# Designing a minibinder for a dodecin domain

The starting design is a 79-residue minibinder that lays its second strand alongside a strand of the target, a dodecin domain-containing protein from Actinomycetota. All structures and binding effects here are computed, not measured, and may be mistaken.

Target sequence: MHPTRLGHVEERRPSRVLRPGTMPGEEVVMSDYIERGAIKVIEVIGVSTESFEDAVHQAVAKAAESVRGITGIEVTNLSGQVRDGRISQYRAAVKLAFTVR

Starting binder: MARRRRGRYRYVYILEFDPDSGEFRIPPVEDADDNVRYAEENGYAYEVIPSRRPLSLSERARYIERAIRRVLRRYRRRR

Modelled complex:
């Protein structure tokens, strides 16, 4: 499902993998550590008219309404829309890791 | 390429921009060379943003706005 009318977007890189401790400063590790079990990863795109930081917050906040035990996040992509030479919409693609019950 | 290519930094952010739709994106840093090649092969507009360290979200926002204006000027001249 892609809302863009140009519609050409295909994933070109398979290296977008969420895991703890990948790059310094790029990932926040949550305190929901598990020694055994399973982690599920989903990708959510946060949207904001104000900033990328708010877009990330929206992605996390909305996902938290339906999933529990978020153990980590990774911002995998930044994108948006330009109008009149200015950014009119900010988007952040965020991978969220959480424990499977 | 940036003058610091031989140095220790390798953080190059690539702004990809479709001037027809207004859509833009910045792929992850580790994909930079692939994204430049892809943009050149497909005729997409792009801007290279070199950095010595990972940029914060707010730093990227500032550079993106400037880069978008530069890309639009270059792209318009080719059309």
């Amino acid at each position: 499902m892609h809302p863009t009318r140009l519609g050409h977007v295909e994933e070109r890189r398979p290296s977008r993998v969420l895991r703890p401790g990948t790059m310094p400063g790029e990932e926040v590790v949550m305190s929901d550590y598990i020694e055994r079990g399973a982690i599920k990863v989903i990708e959510v795109i946060g949207v904001s008219t104000e900033s990328f930081e708010d877009a990330v917050h929206q992605a996390v906040a909305k996902a938290a309404e339906s999933v529990r035990g978020i153990t980590g996040i990774e911002v995998t992509n930044l994108s948006g829309q330009v109008r009149d030479g200015r950014i009119s919409q900010y988007r952040a693609a965020v991978k969220l890791a959480f424990t499977v019950r | 390429m940036a003058r610091r290519r031989r140095g220790r930094y390798r953080y190059v952010y690539i702004l990809e921009f479709d001037p027809d739709s207004g859509e833009f994106r910045i792929p992850p840093v580790e994909d930079a060379d692939d994204n430049v090649r892809y943009a050149e092969e497909n005729g997409y507009a792009y801007e290279v943003i070199p950095s010595r360290r990972p940029l914060s979200l707010s730093e990227r926002a500032r550079y993106i706005e400037r880069a978008i204006r530069r890309v639009l000027r270059r792209y318009r001249r080719r059309r």

Binder Gly22, Phe24 and Ile26 form backbone hydrogen bonds with target Val82, Gly80 and Leu78. The binder's second helix covers a neighbouring hydrophobic patch that includes target Phe52 and Ile87. Each variant is made from, and compared with, the baseline, meaning the best design so far.

## The end of the pairing strand

Binder Ile26 bonds to target Leu78 through its backbone, and binder Pro27 grazes target Asn77. Is I26Y+P27R a predicted gain, loss or neutral change for binding?

Result: A predicted gain, and this variant becomes the baseline. Tyr26 keeps the backbone bond and adds side-chain contact with Leu78, while Arg27 only brushes Asn77. The second helix resettles, reaching target Val56 and making more contact with Leu78, but losing contacts with Ile87 and a hydrogen bond to Glu53. The larger ring may help, as may removing a proline from a strand, but the effects are not separated.

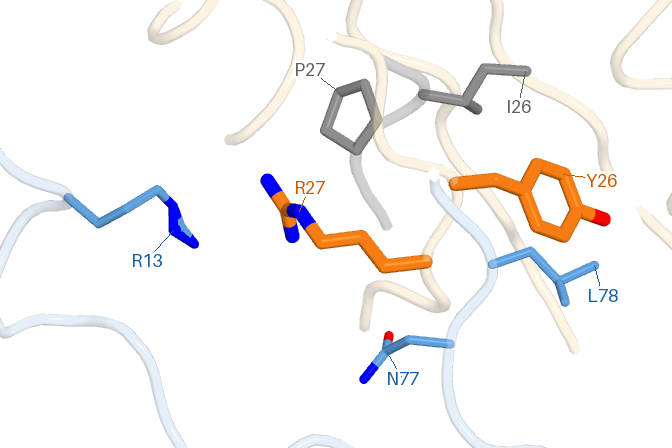
I26Y+P27R near target Arg13, Asn77 and Leu78, with old side chains gray, new ones orange and target residues blue. In every panel, a dashed line is a polar contact in that particular model; some don't hold up in repeat predictions, and the text doesn't count them.

## The first helix and an outlying loop

Binder Asn35, in the first helix, and Pro54, in a loop, have no lasting contact with the target. Would N35E+P54G be expected to mature affinity?

Result: No, predicted affinity stays about flat, and the edits are dropped. The binder sits differently, but neither new residue engages the target.

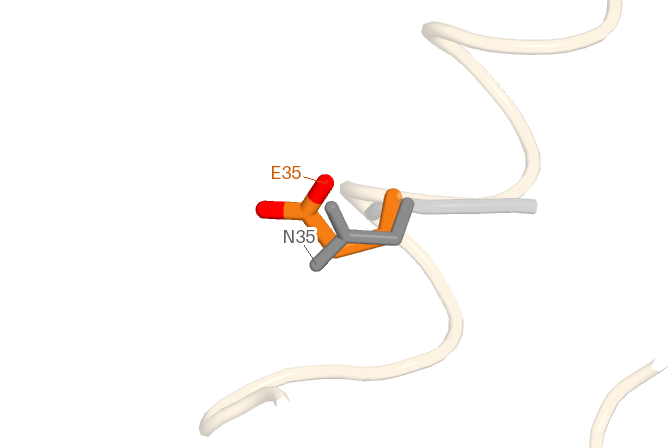
N35E, with the old binder overlaid on the new pose and no target residue near enough to draw.

Binder Tyr38 touches target Arg12 in the starting design but has no steady partner in the baseline. Does Y38D gain or lose predicted affinity?

Result: Neither; it is about unchanged, and the baseline stands. Asp38 finds no partner either, so its charge appears to go unused.

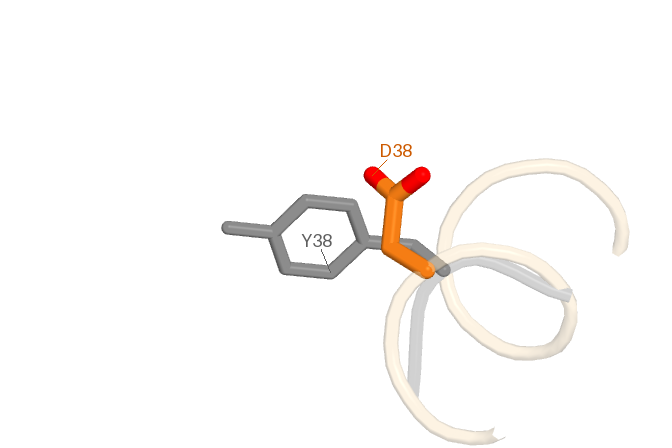
Y38D, with the old binder overlaid on the new pose and no target residue in range.

Binder Glu40, in the same helix, also lacks a regular target contact. What happens to modelled affinity with E40L?

Result: Modelled affinity holds roughly steady, so the edit is not kept. Leu40 stays clear of the target, and a hydrophobic side chain probably offers little without a surface to bury against.

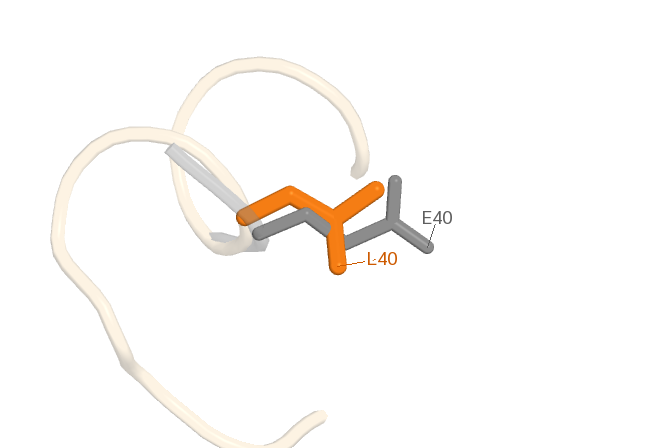
E40L, with the old binder superposed on the new pose and no target residue close enough to show.

## The middle of the pairing strand

Binder Phe24 nestles among target Phe52, Ser79, Gly80, Gln81, Val82 and Ile87, and its backbone bonds to Gly80. Binder Arg27 lightly touches Asn77. Is F24Q+R27Q predicted to be the better binder?

Result: No, it is predicted to be far worse and is discarded. No reliable binding arrangement emerges. The lost ring is the natural suspect, though this pair alone cannot establish that.

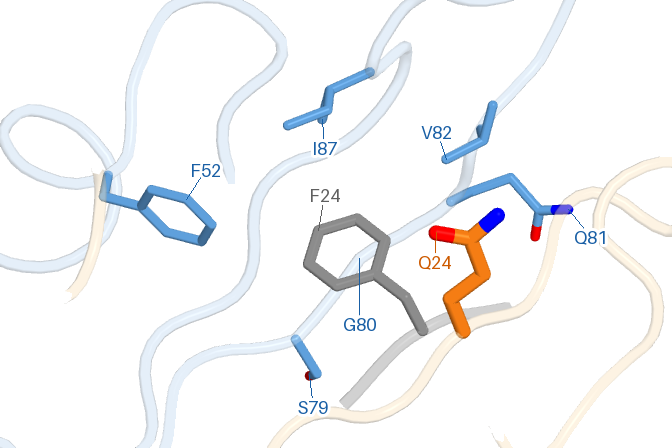
F24Q from the paired variant, overlaid on the earlier pose among target Phe52, Ser79 to Val82, and Ile87.

F24Q alone replaces the same ring and leaves binder Arg27 in place. Does it count as a predicted gain, loss or neutral change?

Result: A large predicted loss, again without a credible pose, so Phe24 stays. This edit is sufficient to do the damage. A polar amide is probably a poor fit between the target's hydrophobic side chains.

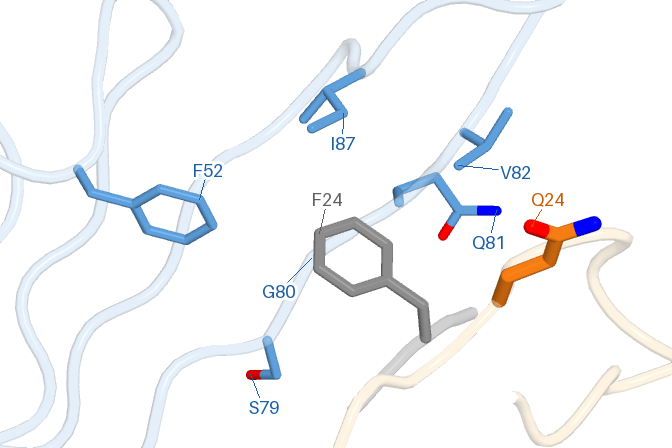
F24Q alone, placed on the earlier pose beside target Phe52, Ser79 to Val82, and Ile87.

F24S puts a small hydroxyl-bearing residue in place of the ring that meets target Phe52, Val82 and Ile87. Is this expected to mature affinity?

Result: No, it sharply erodes predicted affinity and is rejected. The binder cannot be placed with confidence. Serine can still form backbone bonds, but presumably leaves the ring's space empty.

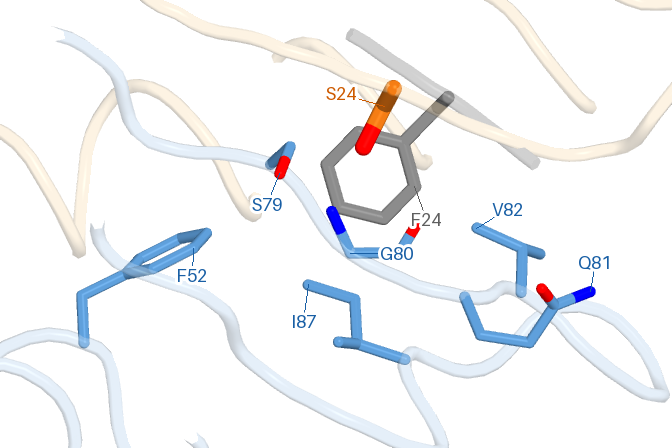
F24S with target Phe52, Ser79 to Val82, and Ile87.

Next along the strand, binder Arg25 only skims target Leu78 and Ser79. Does R25I gain or lose modelled affinity?

Result: It gains modelled affinity and becomes the baseline. Ile25 rests against target Asn77 and Ser79. Branched at its beta carbon, isoleucine favors strand geometry, and it may cover these small neighbours more snugly than a long, flexible arginine.

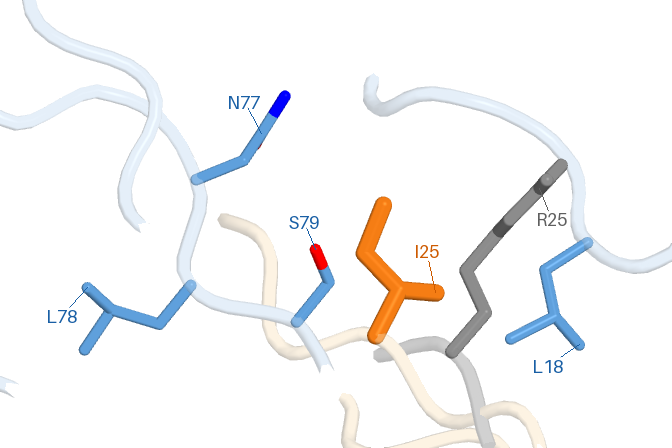
R25I with target Leu18, Asn77, Leu78 and Ser79.

## Around target Val82

Binder Leu72, late in the second helix, lies against target Val82 and Gly85. What happens to predicted affinity when L72Y is introduced?

Result: It stays about level, and Leu72 is retained. Tyr72 keeps both partners and reaches target Asp84, while binder Glu30 meets target Thr22. These added contacts bring no clear benefit.

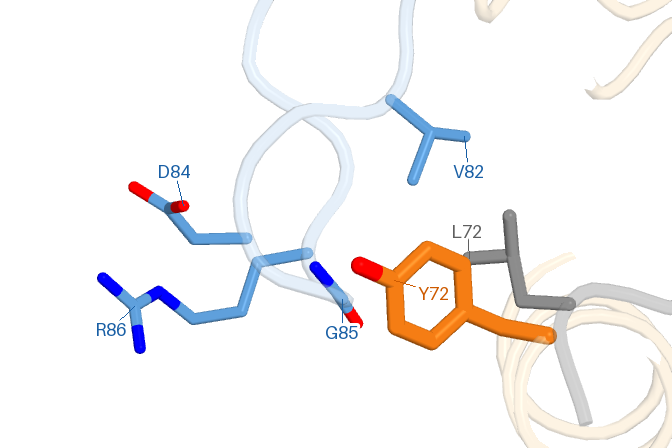
L72Y with target Val82, Asp84, Gly85 and Arg86.

L72R places a charged side chain at that same contact with target Val82 and Gly85. Is it predicted to bind better?

Result: No, it is predicted to be comparable and is set aside. Arg72 makes only glancing contact with those residues. Since both looser and broader contact change little, this position is probably a tolerant rim of the interface.

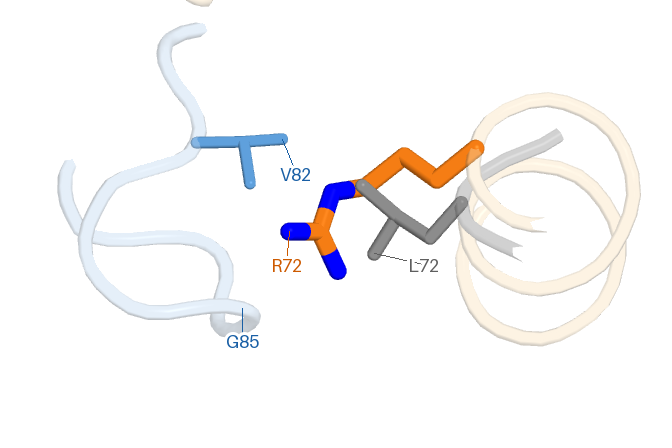
L72R near target Val82 and Gly85, with the old binder overlaid on the new pose.

Binder Phe17, in the first strand, also leans on target Val82. Should F17H be labelled a predicted gain, loss or neutral change?

Result: A large predicted loss, so Phe17 remains. His17 has no steady hold on the target, and as the binder moves, its Arg60 loses a hydrogen bond to the backbone of target Val75. The smaller, more polar ring likely covers Val82 poorly and may also support the binder's fold less well.

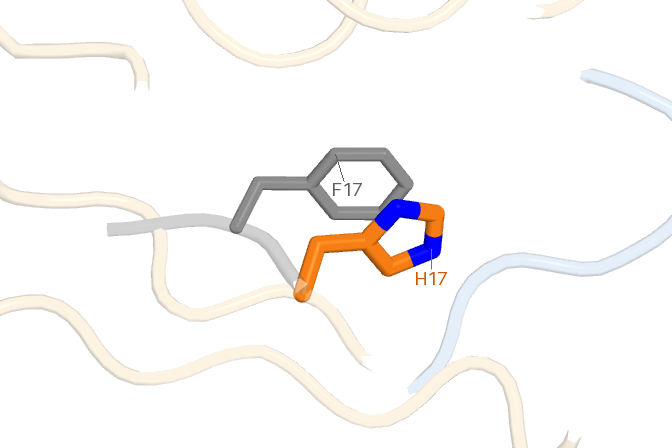
F17H, with the old binder overlaid on the new pose and no target residue near enough to draw.

## Back to the first helix

Neither binder Tyr38 nor Asn42 consistently touches the target in the baseline. Would Y38E+N42Q be expected to mature affinity?

Result: No, it erodes predicted affinity and is not carried forward. The binder moves somewhat, yet neither new residue forms a lasting contact. The contacts do not explain the decline, and neither edit can be singled out.

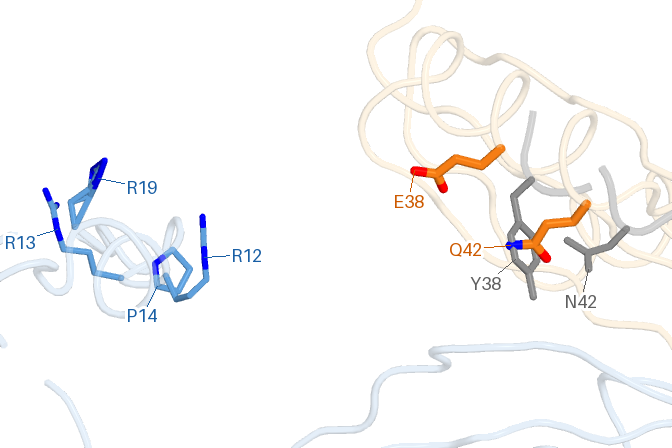
Y38E+N42Q with target Arg12, Arg13, Pro14 and Arg19.

## Back to the pairing strand

Now flanked by Ile25, binder Phe24 still sits against target Phe52, Val82 and Ile87. Does F24Q gain or lose predicted affinity in this setting?

Result: It loses a great deal of predicted affinity and is dropped. Once more there is no dependable pose, so the improved neighbour does not make up for the missing ring.

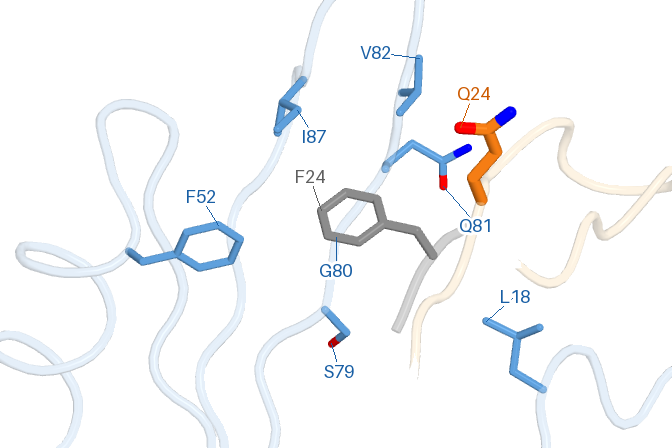
F24Q overlaid on the earlier pose, with target Leu18, Phe52, Ser79 to Val82, and Ile87.

Binder Glu23 touches target Gln81 and forms a salt bridge with Arg91, while Phe24 occupies its usual site. What happens to modelled affinity with E23K+F24Y?

Result: Modelled affinity falls steeply, no convincing complex forms, and the baseline stands. Lys23 would set a positive charge against Arg91, and Tyr24 would bring a hydroxyl into hydrophobic surroundings. Either or both could be responsible.

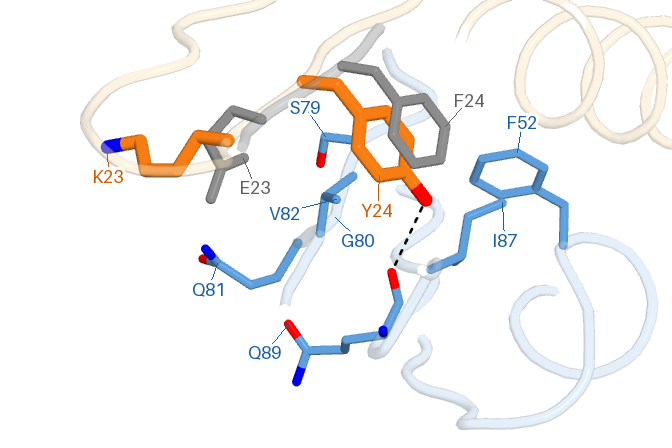
E23K+F24Y with target Phe52, Ser79 to Val82, Ile87 and Gln89.

In the current baseline, binder Tyr26 holds target Leu78 through a backbone hydrogen bond. Is Y26F predicted to be the better binder?

Result: Yes, it is predicted to be better and becomes the baseline. Phe26 keeps the backbone bond. With a shift in position, binder Arg27 settles against target Asn77 and Arg60 bonds to the backbone of Thr76, though Arg60 loses its packing with Val75 and Leu72 leaves Val82. Removing the hydroxyl may let the strand and helix seat better, since the ring itself gains no contact.

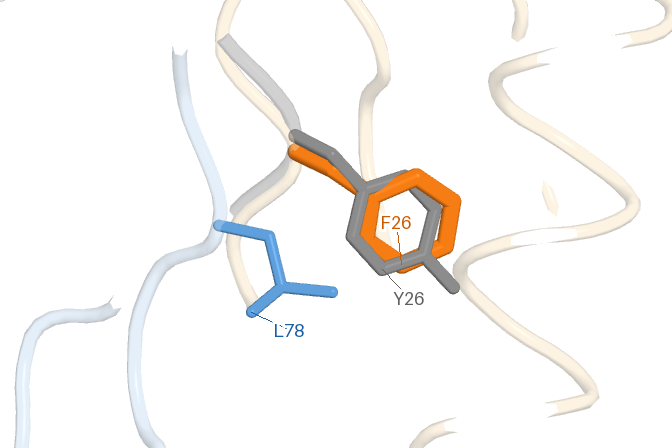
Y26F beside target Leu78, with the old binder overlaid on the new pose.

F24L swaps the binder ring spanning target Phe52, Ser79 to Val82, and Ile87 for a smaller hydrophobic side chain. Is that a predicted gain, loss or neutral change?

Result: A predicted loss, so Phe24 is kept. Leu24 preserves the backbone bond to Gly80, but its side chain rests only on Val82. The second helix also loses contacts with target Phe52, Leu78 and Val82. Unlike glutamine and serine, leucine still supports a pose, suggesting that hydrophobicity helps but the ring's reach is needed too.

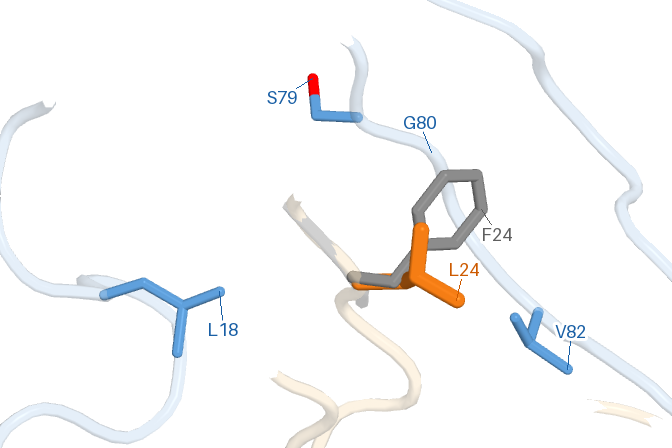
F24L with target Leu18, Ser79, Gly80 and Val82, the old binder overlaid on the new pose.

## What this target wants

The best design carries R25I+I26F+P27R relative to the start. It is predicted to bind far better, with a confidently modelled interface.

Final binder: MARRRRGRYRYVYILEFDPDSGEFIFRPVEDADDNVRYAEENGYAYEVIPSRRPLSLSERARYIERAIRRVLRRYRRRR

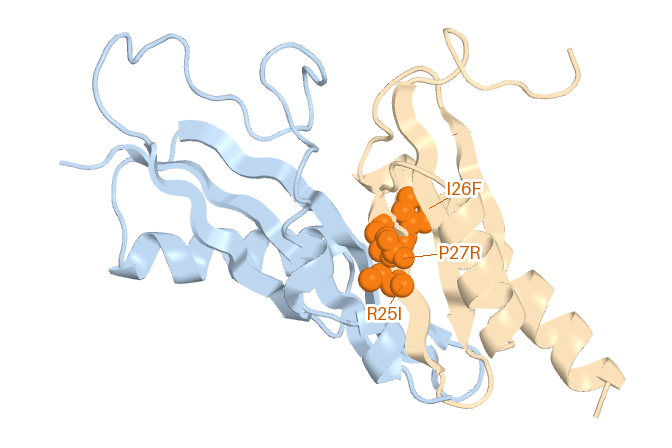
The final complex, with the target pale blue, the binder pale orange and side chains that differ from the start as orange spheres.

The predictions favor a binder strand paired with target Leu78, Gly80 and Val82, anchored by Phe24 against target Phe52, Val82 and Ile87. They also favor Phe17 over histidine beside Val82, branched Ile25 over arginine across Asn77 and Ser79, and Phe26 over tyrosine. Arg27 and the Glu23 salt bridge to target Arg91 belong to the best design, although neither is tested alone.

In the second helix, binder Leu57, Ala61, Ile64 and Ile68 cover the target's hydrophobic patch, while Arg60 bonds to the backbone of target Val75 and Thr76. These positions are never varied, so their preferences are inferred from contacts only. Binder position 72 tolerates aromatic or charged replacements, and the first-helix edits bring no predicted gain.

Above all, the predictions argue against smaller or more polar replacements for binder Phe24 and Phe17, and against the pairs E23K+F24Y and Y38E+N42Q.